Student: The target is a YARHG domain-containing protein from Hyphomicrobiales.

Target sequence: MKTGRFIALAGALLTFSSAAYADCYEVFGCTERDRFNFEQLANGPNCEFLYMMRNRIYQQHQYCFKTARAIATLGNDNCRFNDVNQVPLSGVERANAATILQVEHAKGCPE

Starting antibody Fv: VH: QVQLQQSGPELVRPGASVKMSCKASGYTFTDDFMHWVKQRPGQALEWIGMIFPGDGDTTLNQKFRGKATLNVDKSSNTAYMQLSSLTSEDSAVYYCAREYLYPLYWGQGTTLTVSS VL: DIQMTQSPASLSASVGETVTITCRASENIDIAGTWYQQKQGKSPQLLVYNTKNLEEGVPSRFSGSGSGTQFSLKINSLQPEDFGGYFCQHFEVERVTFGGGTKLEVK

Predicted complex (target, then binder):
């Protein structure tokens, strides 16, 4: 009868679902599938949101952040990979990370 | 079989421009960054920049702004680099390189000689 | 921007010796490094990626290691075909950085 025990065992593995999904944004699309547009990014999100958007691409591949800002913003729960180059981004994800960072630079965002 | 076939050697005069090509095959051209790299004889590699062929988004090393222009033609799976206002310092071998899960996979190189 | 310092710039060794080439990043972050071999007149060939992984077909006498700001290439029991150029590489989001290179010459 104890469905709570199976739910708790399944719940003990619930971190599995947070590692499986790419982010999707209403205006920009999904990070793994849609190319983000520089002009839309430049005219929409503020610096902190851009920073979060870019770093969530790595977090979704279980990257372990090193900077205090990234850890404070996103945390390191259930991360696996200590080297950024161990995180094999798709070409679209890699391109989106690069475009977001270019926008951060263009807007004079803090590092 | 992934291949990057670069255009043949170029001999040009100072002040001219040159456009070299890199034809890709064996993978989906629009999926991966294409990089361009300069190597003068006996010297280290210099990163020129990269282009994402899916949309033409280009990032250049600041040193090569105004010198290099990167383009692609998706219909022919070909990346192009144009170098302008050539001087003897531009004499080098130029490589295109596909980025795949980080490592670069290189073309055979195009030798450019800028000579009076 | 991260600078990569590769050492030594030149290295003389005999067949059968073991050598190590090192790259250091200018910033205190964990980096994964890539190693290429370049014979004179040829394009670079991938040896090691993600710090420790040998590319298919690369002999097991090659190995990569590293952590933090440093990564290294070790060649055990040098063979005649191992003499030539070597250089490291690191990716950043907006750029690629190469080490200055190492010429490995027969003593």
């Amino acid at each position: 009868m104890k469905t709570g025990r199976f739910i708790a065992l399944a719940g003990a593995l619930l971190t599995f679902s947070s590692a499986a999904y790419a982010d999707c944004y209403e205006v920009f699309g999904c990070t793994e599938r849609d190319r983000f547009n520089f002009e839309q990014l430049a005219n929409g999100p503020n610096c902190e949101f851009l920073y979060m958007m870019r770093n969530r691409i790595y977090q979704q591949h279980q990257y372990c952040f090193k900077t205090a800002r990234a850890i404070a913003t996103l945390g390191n729960d259930n991360c696996r990979f200590n080297d950024v180059n161990q995180v094999p981004l798709s070409g679209v994800e890699r391109a989106n990370a690069a475009t977001i960072l270019q926008v951060e630079h263009a807007k004079g965002c803090p590092e | 079989q992934v291949q990057l076939q670069q255009s043949g050697p170029e001999l040009v005069r100072p002040g001219a421009s040159v456009k070299m090509s890199c034809k890709a095959s064996g993978y989906t051209f629009t999926d991966d960054f294409m990089h361009w790299v300069k190597q003068r004889p006996g010297q280290a590699l210099e990163w020129i920049g990269m282009i994402f062929p899916g949309d033409g988004d280009t990032t250049l090393n600041q040193k090569f702004r105004g010198k290099a222009t990167l383009n692609v033609d998706k219909s022919s799976n070909t990346a192009y680099m144009q170098l302008s206002s050539l001087t003897s310092e531009d004499s080098a071998v130029y490589y295109c390189a596909r980025e795949y899960l980080y490592p670069l996979y290189w073309g055979q190189g195009t030798t450019l000689t800028v000579s009076s | 921007d991260i600078q990569m310092t590769q050492s030594p710039a030149s290295l003389s060794a005999s067949v059968g010796e073991t050598v190590t080439i090192t790259c250091r990043a200018s910033e205190n972050i964990d980096i994964a490094g890539t190693w290429y071999q370049q014979k004179q007149g040829k394009s670079p060939q991938l040896l090691v990626y993600n710090t420790k992984n040998l590319e298919e077909g690369v002999p097991s006498r090659f190995s990569g290691s590293g952590s933090g700001t440093q990564f290294s290439l070790k060649i055990n029991s040098l063979q005649p075909e191992d003499f030539g150029g070597y250089f490291c590489q690191h990716f950043e989001v907006e750029r690629v950085t190469f080490g200055g290179g190492t010429k490995l010459e027969v003593k």

The structures and binding effects discussed here are computed estimates, not measurements.

Numbering each chain sequentially, with H: for heavy, L: for light and no prefix for the target, what does H:L101G do?

Tutor: The modelled interaction gets much weaker. H:Leu101 in CDR-H3 only grazes Pro88 and Leu89, yet with glycine the complex cannot be placed reliably. The added flexibility may unsettle the loop.

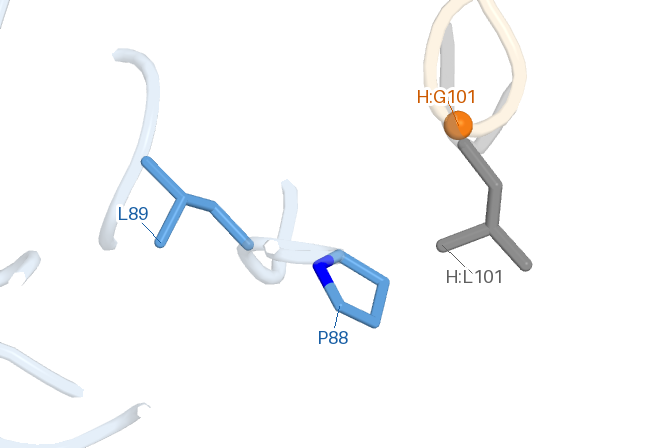
H:L101G overlaid on the parent pose near Pro88 and Leu89, with the old side chain gray, the new one orange and target residues blue. Each close-up shows one of several predicted models, with close polar atoms joined by dashes; the text counts only contacts that most of the models share.

Student: What about H:P103R, in the same loop?

Tutor: It is predicted to bind far better and becomes the parent sequence. Neither proline nor arginine keeps a steady hold on the target, so the benefit is probably indirect. H:Tyr102 now meets Arg94, while L:Asp30 hydrogen-bonds to Asn82 and loses an unfavorable approach to the like-charged Asp83.

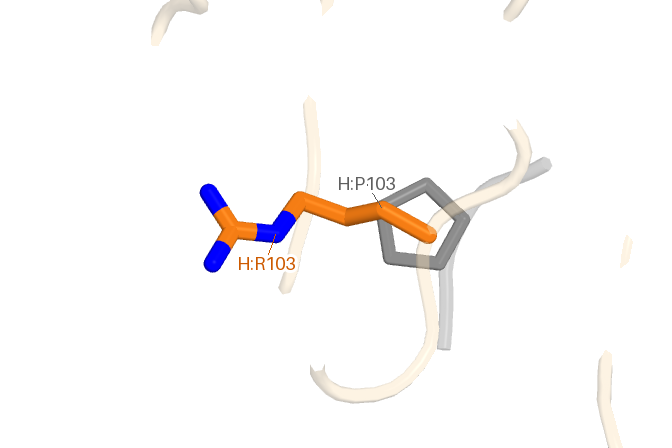
H:P103R, with no target residue close enough to draw.

Student: And L:N50L in CDR-L2?

Tutor: This candidate is predicted to bind much worse. The asparagine brushes Gln86, whereas leucine lies against Asn85 and Pro88. The pose shifts, pulling H:Phe33 off Arg94 and H:Phe52 off Gly91 and Ala95, which probably outweighs the new packing.

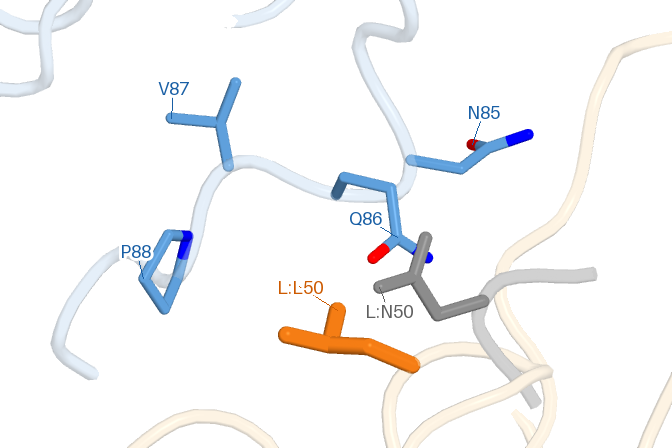
L:N50L beside Asn85, Gln86, Val87 and Pro88.

Student: Suppose we combine H:F52L and H:L101Q?

Tutor: The modelled interaction weakens sharply. H:Phe52 in CDR-H2 covers Arg35, Gly91, Val92 and Ala95, but leucine reaches only Val92. The glutamine trades a faint touch on Leu89 for packing against Pro88. Losing the broad ring is a plausible cause, though the substitutions aren't separated here.

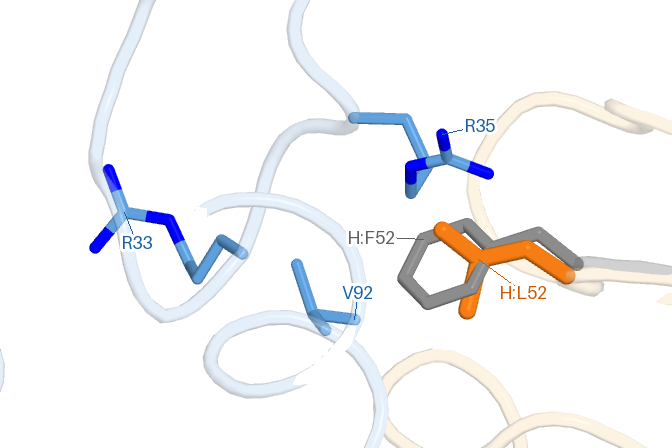
H:F52L with Arg33, Arg35 and Val92, the parent overlaid on the new pose.

Student: How does L:V93Y fare in CDR-L3?

Tutor: Predicted binding is worse. Both residues make a backbone hydrogen bond to Arg94 and touch Leu101, but tyrosine exchanges Ala97 and Ala98 for Tyr58 and Val84. Compact valine seems to fit this helix surface better.

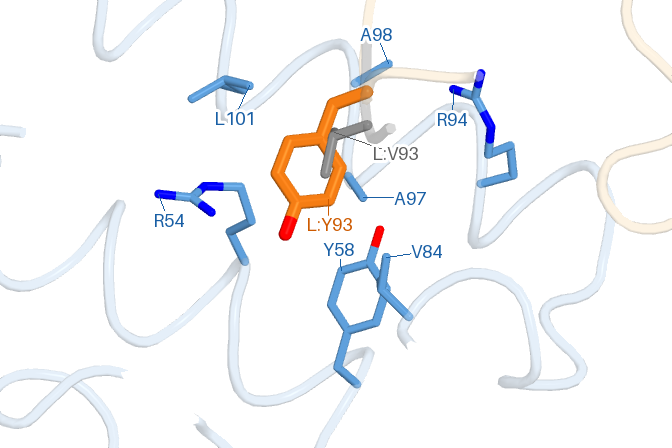
L:V93Y among Tyr58, Val84, Arg94, Ala97, Ala98 and Leu101.

Student: What happens with L:A32H plus L:F91S?

Tutor: The modelled interaction gets weaker. In CDR-L1, histidine still hydrogen-bonds to Asp83, as the alanine backbone does, but touches Val84 instead of Gln86. In CDR-L3, serine loses the phenylalanine's packing and backbone hydrogen bond with Asn85. Either change could be responsible.

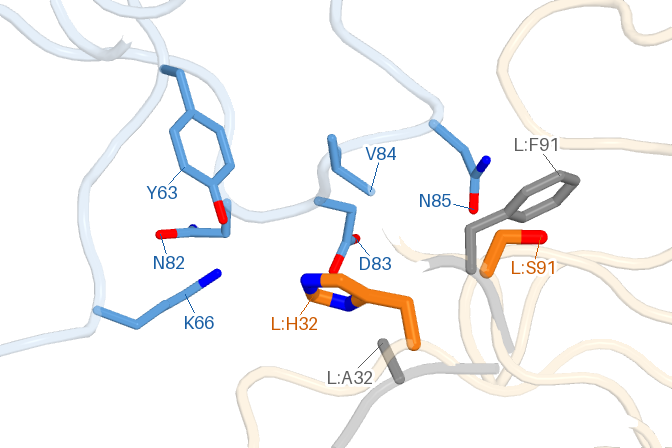
L:A32H and L:F91S near Asp83, Val84 and Asn85, the parent overlaid on the new pose.

Student: And H:D57S together with L:A32P?

Tutor: They are predicted to bind far worse, in a shifted pose. In CDR-H2, serine replaces a salt bridge to Arg35 with a hydrogen bond and loses the bond to Thr99. Proline, which has no backbone NH to donate, leaves Asp83 and Gln86 for Asn85. Both losses may matter.

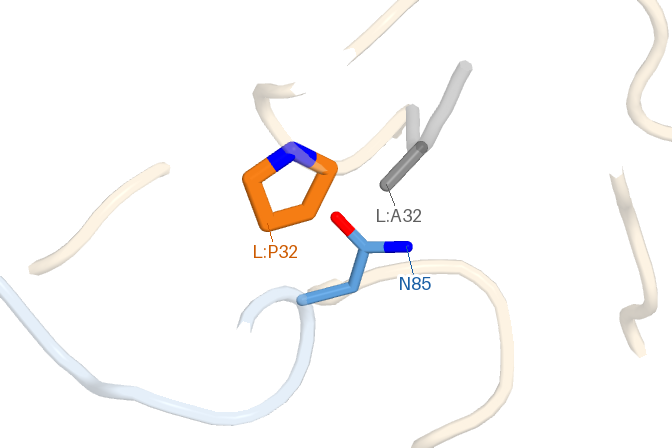
L:A32P beside Asn85, the parent overlaid on the new pose.

Student: What do H:Y102D and L:E94L do as a pair?

Tutor: The modelled interaction becomes much weaker, and no dependable pose emerges. In the parent sequence, H:Tyr102 rests against Val84, Asn85 and Arg94, while L:Glu94 touches Leu101 and hydrogen-bonds to His105. Aspartate lacks the ring and leucine the polar tip, so both anchors are plausibly compromised.

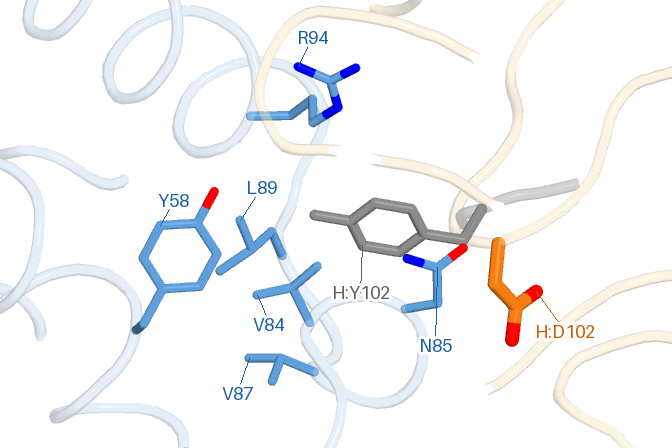
H:Y102D overlaid on the parent pose near Val84, Asn85 and Arg94.

Student: What about L:I29L in CDR-L1?

Tutor: This is predicted to bind better, so it joins the parent sequence. Isoleucine only skims Lys66 and Asp83; with leucine, the backbone hydrogen-bonds to Lys66. L:Asn50 also gains a bond to Gln86, although L:Asp30 loses its bond to Asn82. Moving the side chain's branch point may let the loop settle differently.

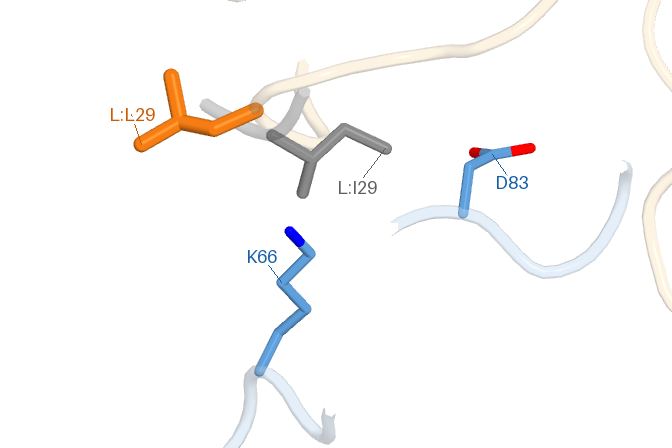
L:I29L near Lys66 and Asp83.

Student: How about L:I31H with L:E94Y?

Tutor: Predicted binding is much worse. Where isoleucine just brushes Asp83, histidine hydrogen-bonds to the backbone of Val84, Asn85 and Val87. But tyrosine abandons Leu101 and His105 for Ala95, and the pose moves, taking H:Phe33 off Arg94 and Ala95. New hydrogen bonds apparently cannot make up for displaced anchors.

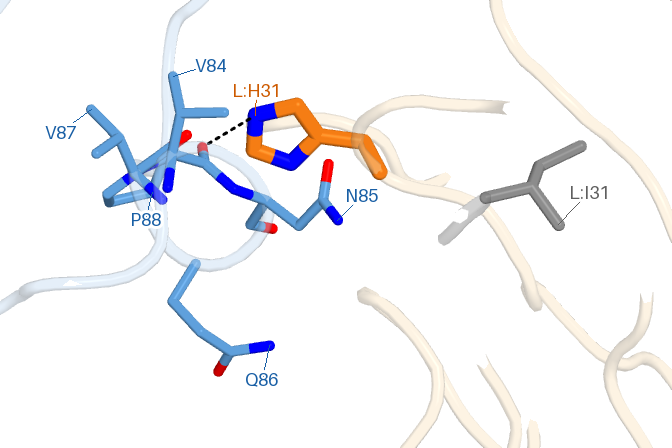
L:I31H along Val84 to Pro88, the parent overlaid on the new pose.

Student: And H:M34I with L:F91H?

Tutor: The modelled interaction gets far weaker. Neither residue at H:34 in CDR-H1 contacts the target consistently. Histidine loses the backbone bond and packing with Asn85 and only grazes Arg94. That loss may matter, but an indirect effect of the isoleucine remains possible.

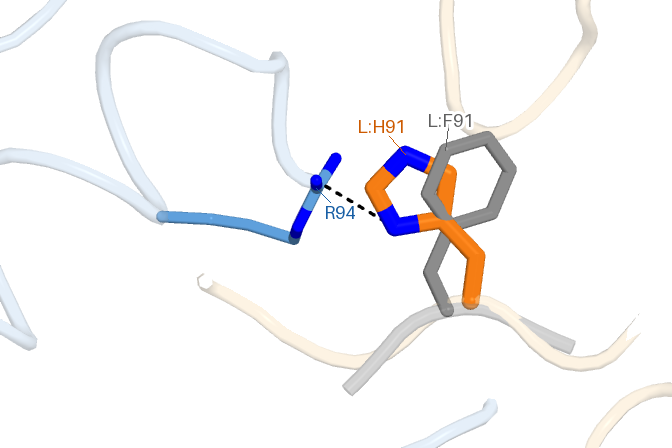
L:F91H near Arg94, the parent overlaid on the new pose.

Student: What does H:F52V do alone?

Tutor: It is predicted to bind far worse, with no trustworthy pose. Valine is presumably too short to span Arg35, Gly91, Val92 and Ala95 as the ring does, which agrees with the contacts leucine loses here.

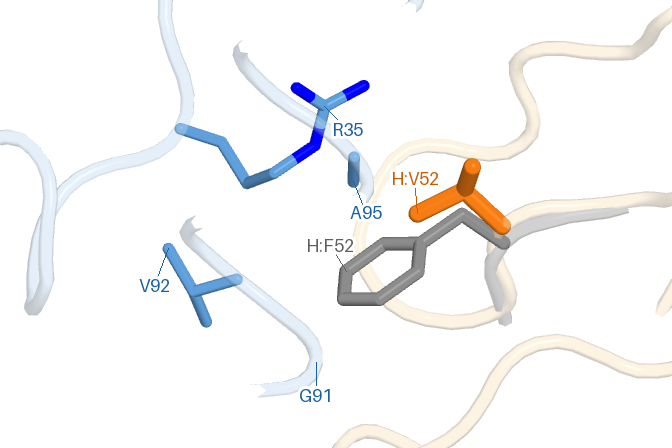
H:F52V overlaid on the parent pose among Arg35, Gly91, Val92 and Ala95.

Student: And L:D30H?

Tutor: The modelled interaction weakens greatly. Both residues lie against Asn82, so the local contacts explain little. Farther away, H:Tyr102 loses its hydrogen bond to the Val84 backbone and L:Val93 leaves Ala97.

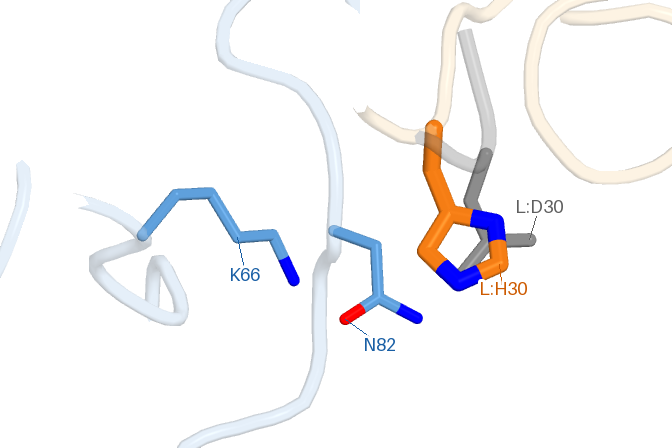
L:D30H near Lys66 and Asn82.

Student: How does L:A32L turn out?

Tutor: Much worse, by prediction. Leucine keeps alanine's contacts with Asp83 and Gln86 and adds a backbone bond to Asp83. However, the L:Asn50 bond to Gln86 disappears, as do the contacts of L:Asp30 with Asn82 and H:Phe52 with Val92. The extra bulk may push neighbors out of place.

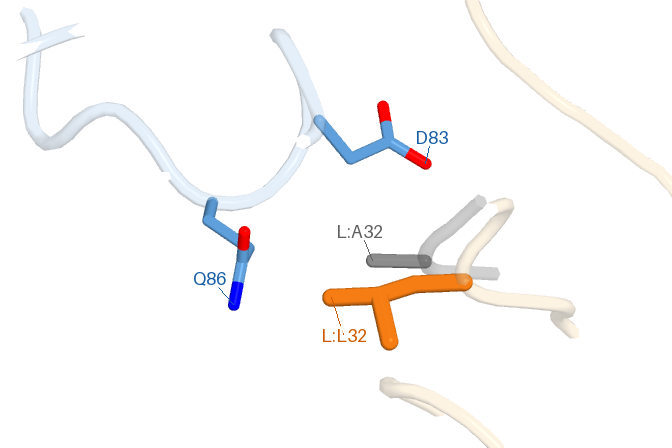
L:A32L against Asp83 and Gln86.

Student: What about H:Y102E?

Tutor: Predicted binding is far worse. Tyrosine hydrogen-bonds to the Val84 backbone and nestles against Val84, Asn85 and Arg94. Glutamate merely skims Pro88, Leu89 and Arg94, forming no salt bridge. A negative charge seems a poor replacement for the ring, even near arginine.

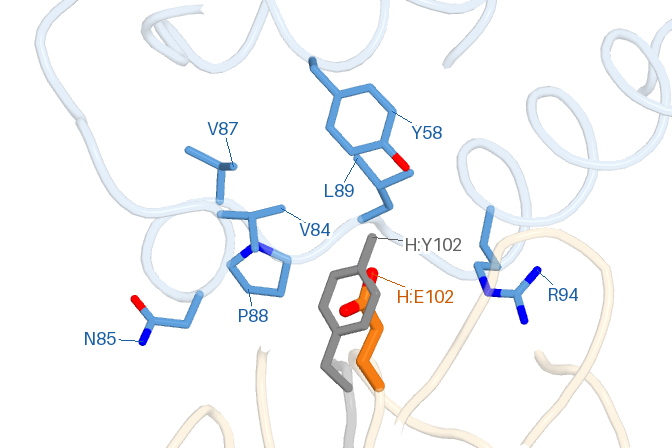
H:Y102E near Val84, Asn85, Pro88, Leu89 and Arg94.

Student: And H:D57Y combined with L:F91T?

Tutor: The modelled interaction gets stronger, and both enter the parent sequence. Tyrosine gives up the Arg35 salt bridge and Thr99 hydrogen bond, but lies along Ala98, Thr99 and Gln102, hydrogen-bonding to Gln102 and the Ala98 backbone. Threonine loses the ring's packing yet keeps the backbone bond to Asn85, unlike serine or histidine. The wider helix coverage may explain the gain, though neither substitution is tested alone.

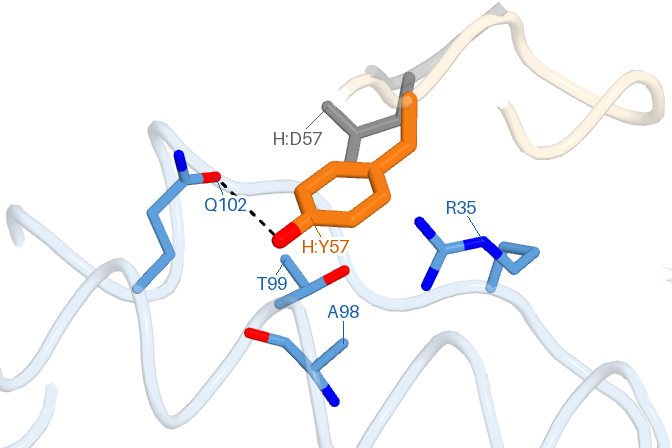
H:D57Y with Arg35, Ala98, Thr99 and Gln102.

Student: What does L:E92D do in CDR-L3?

Tutor: It is predicted to bind worse. The backbone bond to Arg94 survives, and Gln102 hydrogen-bonds to L:Glu94 instead of H:Tyr57. These contacts don't clearly explain why the shorter side chain is disfavored.

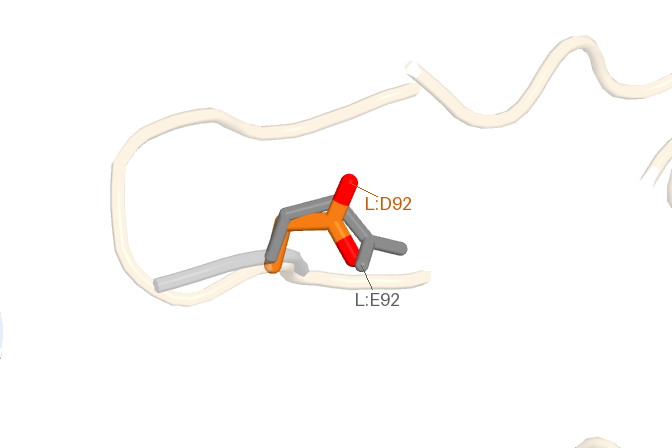
L:E92D, with no target residue close enough to draw.

Student: And H:Y102I?

Tutor: The modelled interaction is much weaker. Tyrosine now hydrogen-bonds to the backbones of Val84 and Val87 and fits against Val84 and Asn85. Isoleucine makes only glancing contacts nearby, suggesting that hydrophobicity cannot replace the ring's reach and its hydroxyl.

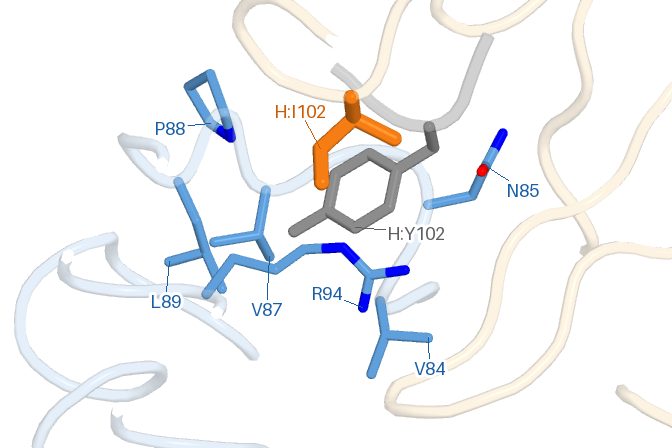
H:Y102I near Val84, Asn85, Val87 and Arg94.

Student: Which design comes out best overall?

Tutor: The one carrying H:P103R, L:I29L, H:D57Y and L:F91T. It is predicted to bind far better than the start, with a confidently modelled interface.

Its sequence: VH: QVQLQQSGPELVRPGASVKMSCKASGYTFTDDFMHWVKQRPGQALEWIGMIFPGDGYTTLNQKFRGKATLNVDKSSNTAYMQLSSLTSEDSAVYYCAREYLYRLYWGQGTTLTVSS VL: DIQMTQSPASLSASVGETVTITCRASENLDIAGTWYQQKQGKSPQLLVYNTKNLEEGVPSRFSGSGSGTQFSLKINSLQPEDFGGYFCQHTEVERVTFGGGTKLEVK

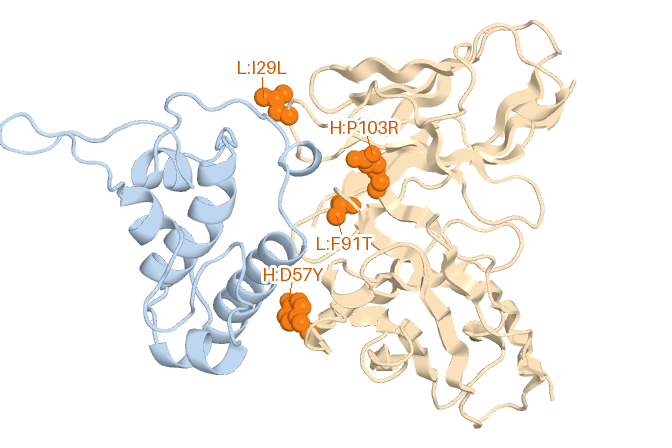
The final complex, with the target pale blue, the binder pale orange and side chains that differ from the start as orange spheres.

Student: So what does this target want from a binder?

Tutor: The predictions favor aromatic rings along its helix: H:Phe52 over Gly91, Val92 and Ala95, H:Phe33 against Arg94 and Ala95, and H:Tyr57, paired with L:Thr91, reaching Ala98 to Gln102. H:Tyr102 supplies a ring and hydrogen bonds for the Val84 to Val87 stretch. Acidic side chains meet the arginines, H:Asp55 with Arg35 and H:Glu99 with Arg94, while L:Glu94 bonds to His105.

The light chain contributes backbone bonds to Lys66, Asn85 and Arg94, and does best with compact L:Ala32 and L:Val93, polar L:Asn50, and acidic L:Asp30 and L:Glu92. Leucine at L:29 and arginine at H:103 probably help through loop shape. The predictions disfavor removing the rings at H:52 or H:102, placing glycine at H:101, enlarging L:32 or L:93, and gaining local contacts at the cost of shifting the whole pose.